# Substitutions in a nanobody against a head decoration protein

The target was the head decoration protein of an unclassified Flavobacterium, possibly a single domain of it: MSRIIGSFYMKKTEDGNLQGEYTNNEQFTVSTENSVLLVAGPEPYLGEYATTWREPDKVMHARLIVSAISAKDTNTYAKYKLVWSDLNNVPIYEGEAILAEGLLIGHFVSLP

The starting nanobody, numbered sequentially along its chain: QVQLQESGGGLVQAGGSLRLSCAASGNINDDSFTGWYRQAPGKEREFVAGIFWDGFTLYADSVKGRFTISRDNAKNTVYLQMNSLKPEDTAVYYCAVQNLFPERLDERTQYWGQGTQVTVSS

Backbone model:
Amino acid sequence: MSRIIGSFYMKKTEDGNLQGEYTNNEQFTVSTENSVLLVAGPEPYLGEYATTWREPDKVMHARLIVSAISAKDTNTYAKYKLVWSDLNNVPIYEGEAILAEGLLIGHFVSLP
Amino acid sequence: QVQLQESGGGLVQAGGSLRLSCAASGNINDDSFTGWYRQAPGKEREFVAGIFWDGFTLYADSVKGRFTISRDNAKNTVYLQMNSLKPEDTAVYYCAVQNLFPERLDERTQYWGQGTQVTVSS
């Protein structure tokens, strides 16, 4: 079974929500994903979100957790871990991102 | 532009109930998320409950089983039924509406009401 692999960016709004776009290996267009902040984390972008996006024939809802992948060394920039989970808290996508140009920019892959 | 007006707050004894209303001046039935948030003195604002335009609902763990969010599309109004109230539920409650699929990325997508006070006495 082939995996879905894609890329995204997200911009944090003034209210802490995320507005973003993504694409993947099964579409040639760009789609939107929007997240509503549920629980703020200790740093910008970190936290728990209710996220939504459209697929060809349905609207999807998921829980998105954004956490930090911290280096022990202060010589590197922070990297972010993203986990999308379904409504039963089963992970369905995971990804990693960096913060660049005021955007969270990264990739995601589907989980088995 | 959407304007929101909360109502239904007040003083209630612990164990009691209140129903908050969030009336919107514009259409909140398409591509939107309406949420209730609360802020107690000295604390950060926190999510309480929300409802998507397709009827899917979400609740903070602290209120699950006690609070119910619902929507009346004809009145452009979202309700928060609060049962089994506790002193820790004391806060100013705000509603907010977010357009989840804006036509332009630079448009304002979230609007807030001015809040309604809920005070739960022991």

Every structure and outcome described here was computed, and none was measured.

## 1. L58F and F101W

Combining L58F in CDR2 with F101W in CDR3 left predicted binding essentially unchanged. The old leucine had only grazed the target's L38 and A50, whereas F58 lay against both and reached R63. W101 kept the target's T52 and R54 and hydrogen-bonded to T32, but gave up target W53. Elsewhere, binder W112 lost its hydrogen bond to target D15. Gains and losses may have cancelled, and the starting design remained the running best.

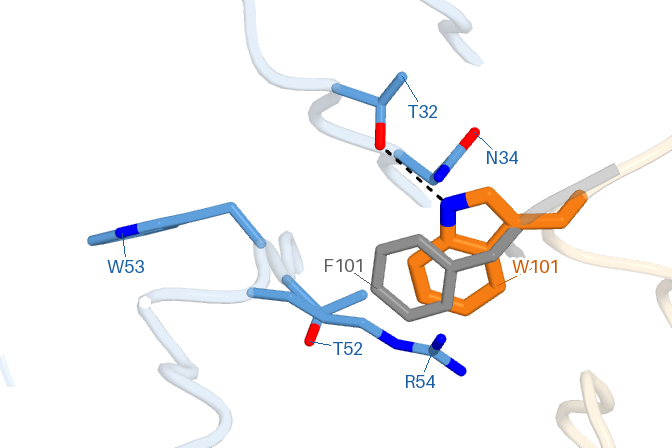
F101W beside target T32, N34, T52, W53 and R54, with the old side chain in gray, the new one in orange and the target's residues in blue. These views use one predicted model apiece and draw its polar contacts as dashes; a bond that most other predictions lack is treated as absent in the text.

## 2. F56H

Predicted binding improved with F56H in CDR2, and this mutant became the running best. Histidine packed against the target's H61 and L87, just as phenylalanine had. The differences lay nearby: binder F33 gained target L38 and A50, and binder L58 reached L87, although binder F52 left target T52. The smaller, more polar ring may have let its neighbors settle onto this hydrophobic patch.

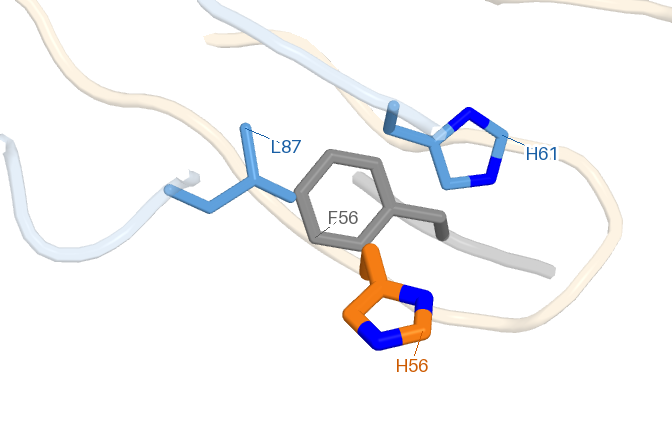
F56H with target H61 and L87.

## 3. H56Y

Tyrosine at the same position, H56Y, reduced predicted binding. Y56 still touched the target's H61 and L87, but the contacts that binder F33 and L58 had just gained disappeared. Both six-membered rings thus lacked the neighboring packing seen with histidine, which suggests that ring size mattered. H56 stayed.

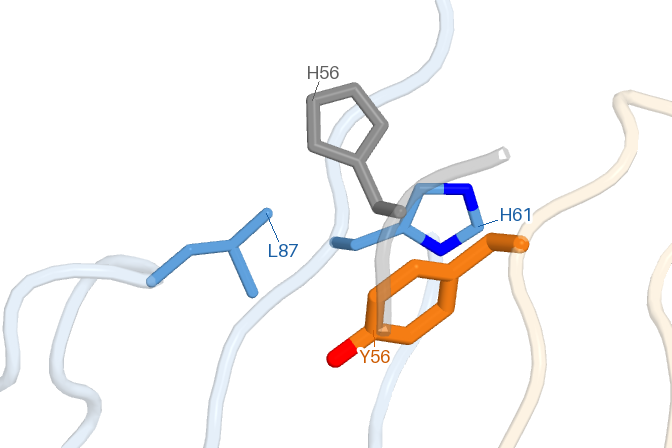
H56Y with target H61 and L87.

## 4. D54S

The CDR2 substitution D54S also reduced predicted binding. Aspartate had both hydrogen-bonded to the target's H61 and packed against it, while serine kept only the bond. A short hydroxyl side chain was apparently an incomplete replacement for the larger, charged carboxylate.

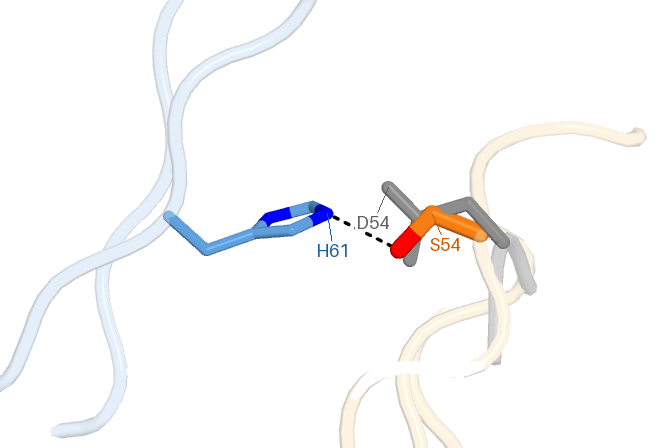
D54S next to target H61.

## 5. D54A

With D54A, predicted binding fell sharply. Alanine's methyl group could not hydrogen-bond and hardly reached the target's H61, and binder W53 lost its hold on target V59. The order of aspartate, serine and alanine suggests that the hydrogen bond mattered greatly and that aspartate's fuller contact added to it. D54 was retained.

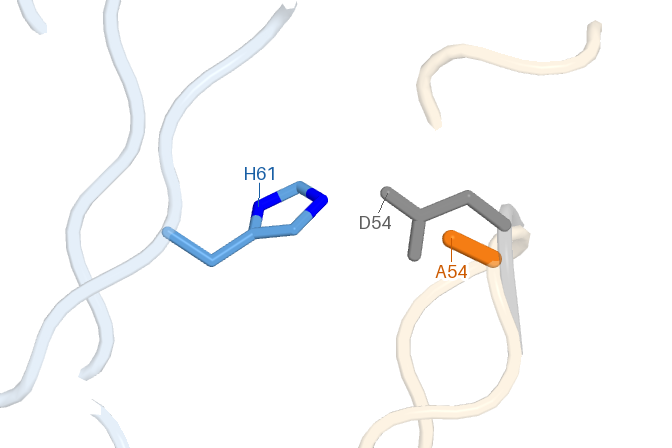
D54A next to target H61.

## 6. F33Y

Adding a hydroxyl in CDR1 through F33Y reduced predicted binding. Phenylalanine had covered the target's V36, L38 and A50, but tyrosine kept only V36. The binder shifted its pose, and its Q98 lost a hydrogen bond to target N17. A polar tip was probably hard to accommodate among these nonpolar side chains.

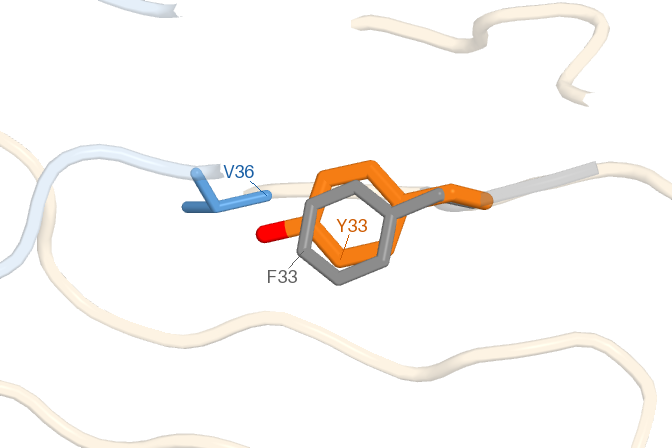
F33Y near target V36, with the old binder superimposed on the new pose.

## 7. D31L and F52L

A large reduction in predicted binding followed D31L in CDR1 together with F52L in CDR2. L31 touched the target's V59 but could not replace aspartate's salt bridge to R54. L52 still met target H61, yet binder D54 no longer packed there, and binder F33 lost target L38 and A50. Removing the charge, the ring or both could have been responsible.

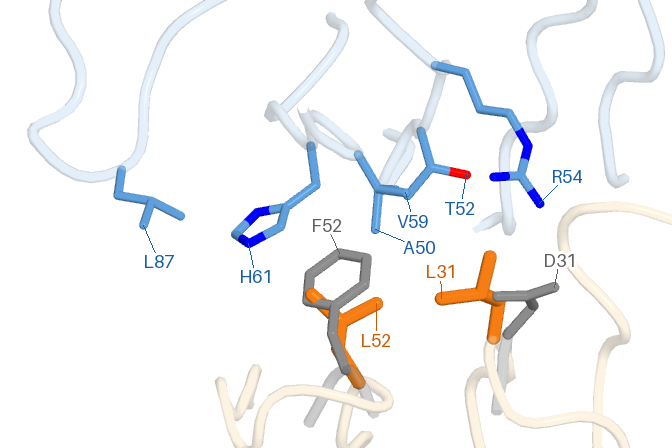
D31L and F52L among target A50, T52, R54, V59, H61 and L87.

## 8. F52Y and D54E

Two conservative CDR2 substitutions, F52Y and D54E, together reduced predicted binding. Locally little seemed amiss: Y52 added the target's T52 to its H61 contact, and E54 preserved both the bond and the packing with H61. However, binder F33 lost target L38 and A50, and binder L58 lost L87. The longer side chains may have disturbed the fit around them.

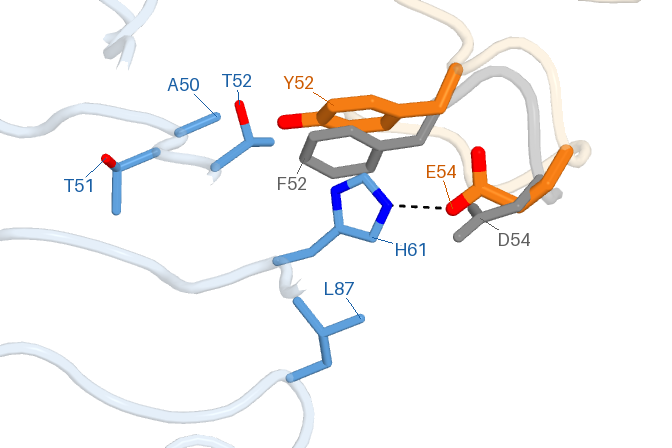
F52Y and D54E with target A50, T51, T52, H61 and L87.

## 9. F52Y and Q110M

Paired instead with Q110M in CDR3, F52Y again gave reduced predicted binding. Methionine traded glutamine's hydrogen bond to the target's N17 for packing against D15. Y52 once more reached target T52, and binder F33 and L58 lost the same contacts as in the previous mutant. The repetition casts suspicion on the tyrosine, although it was never tried alone.

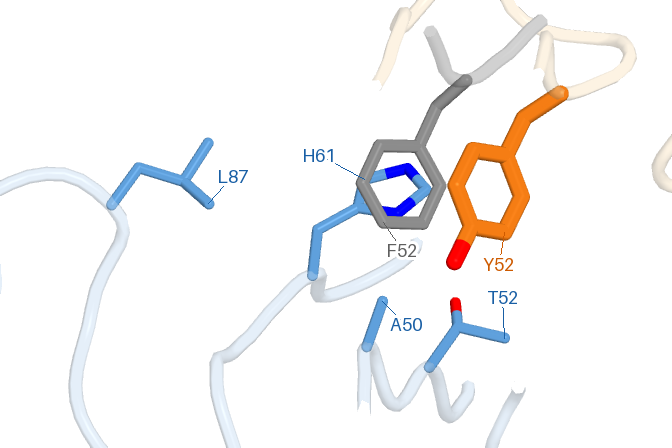
F52Y with target A50, T52, H61 and L87.

## 10. L100Q and P102E

Predicted binding was reduced when CDR3 received L100Q and P102E. Q100 stayed against the target's T52, but the backbone hydrogen bond to N34 was gone. Position 102 made only glancing contacts with either residue. In CDR2, binder W53, D54 and H56 all lost packing. Replacing a hydrophobic leucine and a rigid proline may have reshaped the loop and unsettled the wider interface.

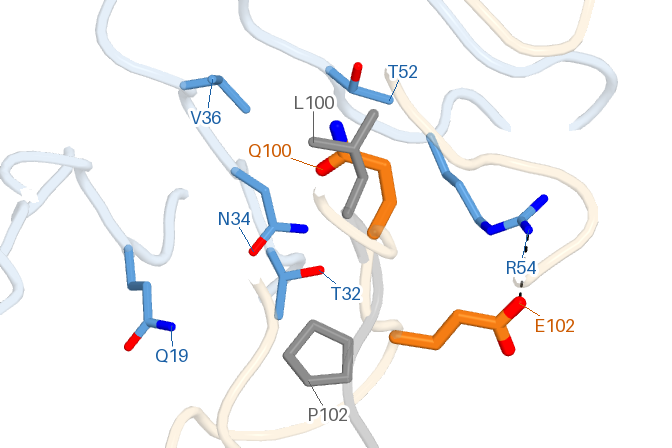
L100Q and P102E near target Q19, T32, N34, V36, T52 and R54.

## 11. F101Y

F101Y, in CDR3, improved predicted binding and was carried forward alongside H56 as the running best. Tyrosine itself touched less, keeping the target's T52 but leaving target W53 and R54. Meanwhile binder L100 gained packing on target N34 and V36, and binder F52 reached A50. Better seating of these residues plausibly outweighed the losses, which included the bond from binder Q110 to target N17.

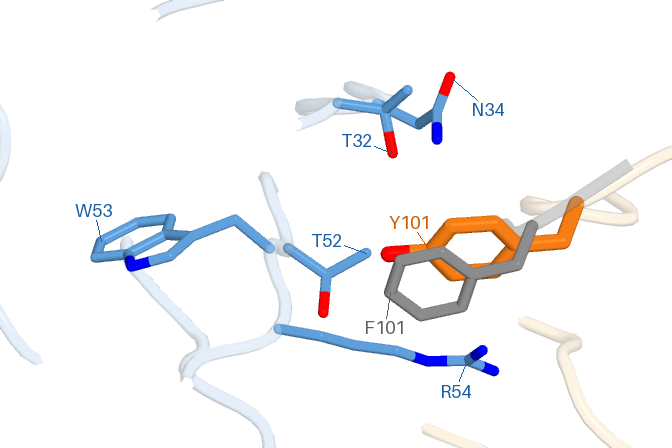
F101Y beside target T32, N34, T52, W53 and R54.

## 12. L100N

The single substitution L100N greatly reduced predicted binding. Leucine had packed against the target's N34, V36 and T52 while its backbone bonded to N34. Asparagine, similar in size but polar, made a hydrogen bond to N34 and none of the packing. The pose moved, binder Y101 left target T52, and binder Y59 lost its backbone bond to target R63. Leucine's nonpolar bulk appeared to anchor the loop.

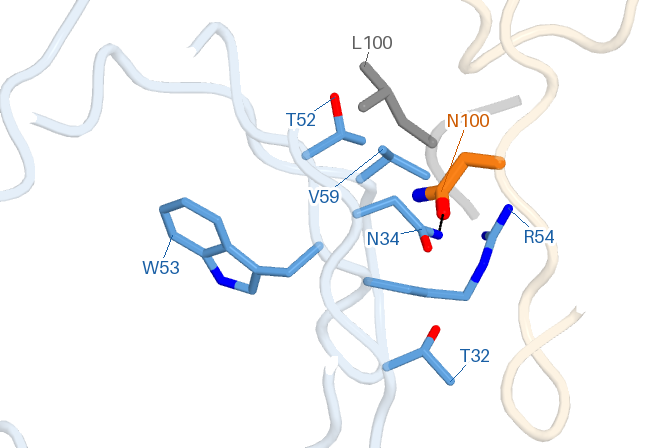
L100N with target T32, N34, T52, W53, R54 and V59, the old binder superimposed on the new pose.

## 13. F33L

Predicted binding dropped with F33L. Like tyrosine before it, leucine held the target's V36 but missed L38 and A50. Hydrophobicity alone was therefore not enough, and this site seemed to need the reach of a ring without an added hydroxyl. F33 was kept.

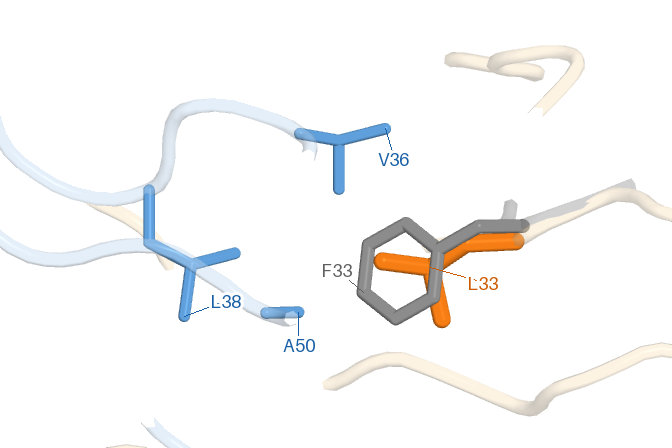
F33L facing target V36, L38 and A50.

## 14. Y59W

The CDR2 substitution Y59W made no appreciable difference to predicted binding. This position hydrogen-bonded to the target's R63 through its backbone, which tryptophan did equally well. With no side-chain contact at stake, the larger ring presumably had little to add, and the running best kept Y59.

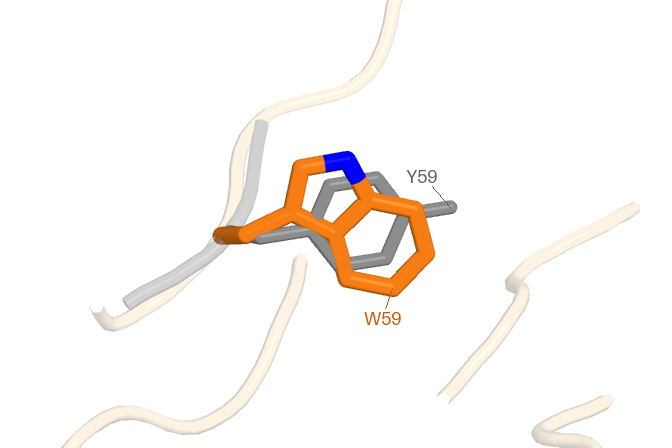
Y59W, with no target residue near enough to be drawn.

## 15. D31Y and L100G

The mutant carrying D31Y and L100G showed severely reduced predicted binding. It could not be placed reliably on the target, so its contacts are unknown. The substitutions removed the charge that had paired with target R54 and the side chain that had covered N34, V36 and T52. Given L100N, losing leucine was a likely cause, perhaps compounded by glycine's flexibility, but D31Y may have contributed.

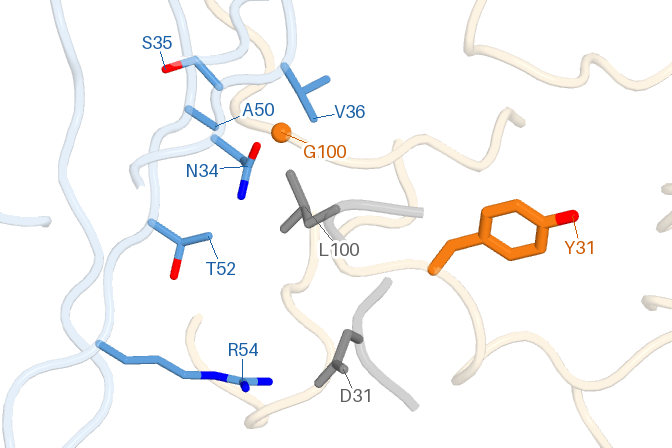
D31Y and L100G superimposed on the earlier design's pose, near target N34, S35, V36, A50, T52 and R54.

## 16. N29F and Q98D

Together, N29F in CDR1 and Q98D in CDR3 improved predicted binding, giving a new running best. Position 29 had no consistent target contact before or after. D98 kept glutamine's hydrogen bond to the target's N17 and its packing on V36, though it brought a negative charge near D15, which would normally be unfavorable.

Elsewhere, binder R108 formed hydrogen bonds to the backbone of target L18 and S35, and binder L58 regained target L87. These gains may have outweighed the loss of binder D31's salt bridge to R54 and binder T109's bond to D15. Neither substitution can be credited separately.

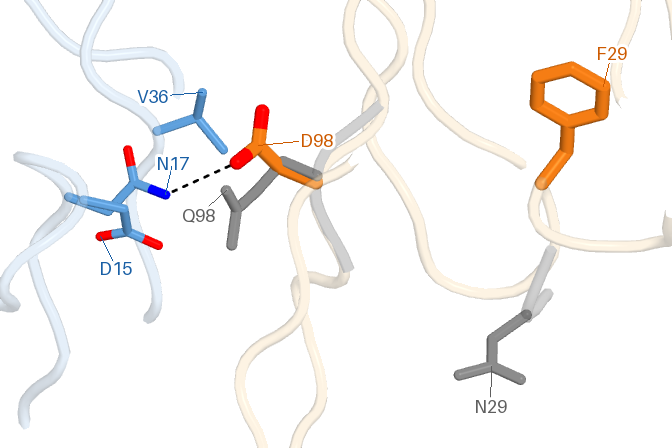
N29F and Q98D, with target D15, N17 and V36.

## 17. W53Y and L58N

Predicted binding was reduced by W53Y with L58N, both in CDR2. Tryptophan had spanned the target's T52, V59 and H61, whereas tyrosine kept only V59 and hydrogen-bonded to R54. N58 gave up leucine's contact with target L87 and merely brushed L38 and A50. The pose shifted, restoring binder D31's salt bridge but taking binder F33 off L38 and A50. The new polar contacts apparently did not repay the lost packing.

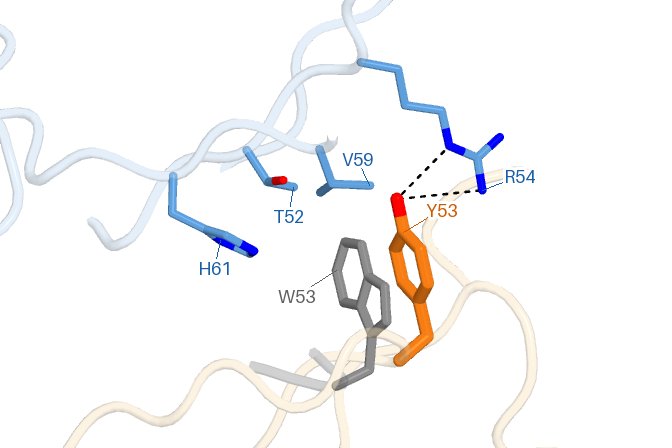
W53Y with target T52, R54, V59 and H61.

## What this target wants from a binder

The best design overall was mutant 16, carrying N29F, F56H, Q98D and F101Y. Its predicted binding was greatly improved over the start, and its interface was modelled with confidence.

Its sequence: QVQLQESGGGLVQAGGSLRLSCAASGNIFDDSFTGWYRQAPGKEREFVAGIFWDGHTLYADSVKGRFTISRDNAKNTVYLQMNSLKPEDTAVYYCAVDNLYPERLDERTQYWGQGTQVTVSS

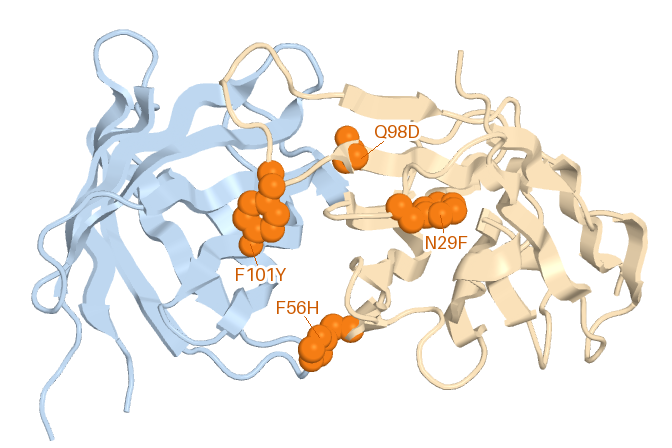
The whole final complex, with the target in pale blue, the binder in pale orange and the side chains that differ from the start as orange spheres.

The predictions favored close nonpolar packing across the target's strands. Binder position 33 did best with phenylalanine, covering target V36, L38 and A50, with framework F47 also on L38. Every mutant that lost those L38 and A50 contacts from position 33 fared worse. Position 100 favored leucine, packed on target N34 and V36 and backed by a main-chain hydrogen bond, with tyrosine beside it at 101.

Around the target's H61 and L87, the predictions favored a hydrogen-bonding aspartate at binder position 54 and a compact histidine at 56. Binder F52, W53 and L58 completed this cluster, although they were only ever changed in pairs of substitutions. At the polar edge, binder D98 bonded to target N17 and binder R108 to the target's backbone. The salt bridge from binder D31 was dispensable in the best design, and position 59 tolerated a larger ring.

The predictions argued against polar or tiny residues at binder position 100, tyrosine or leucine at 33, larger rings at 56, shorter side chains at 54 and, less certainly, tyrosine at 52. A substitution often kept its own contacts while its neighbors lost theirs, so each is best judged across the whole interface.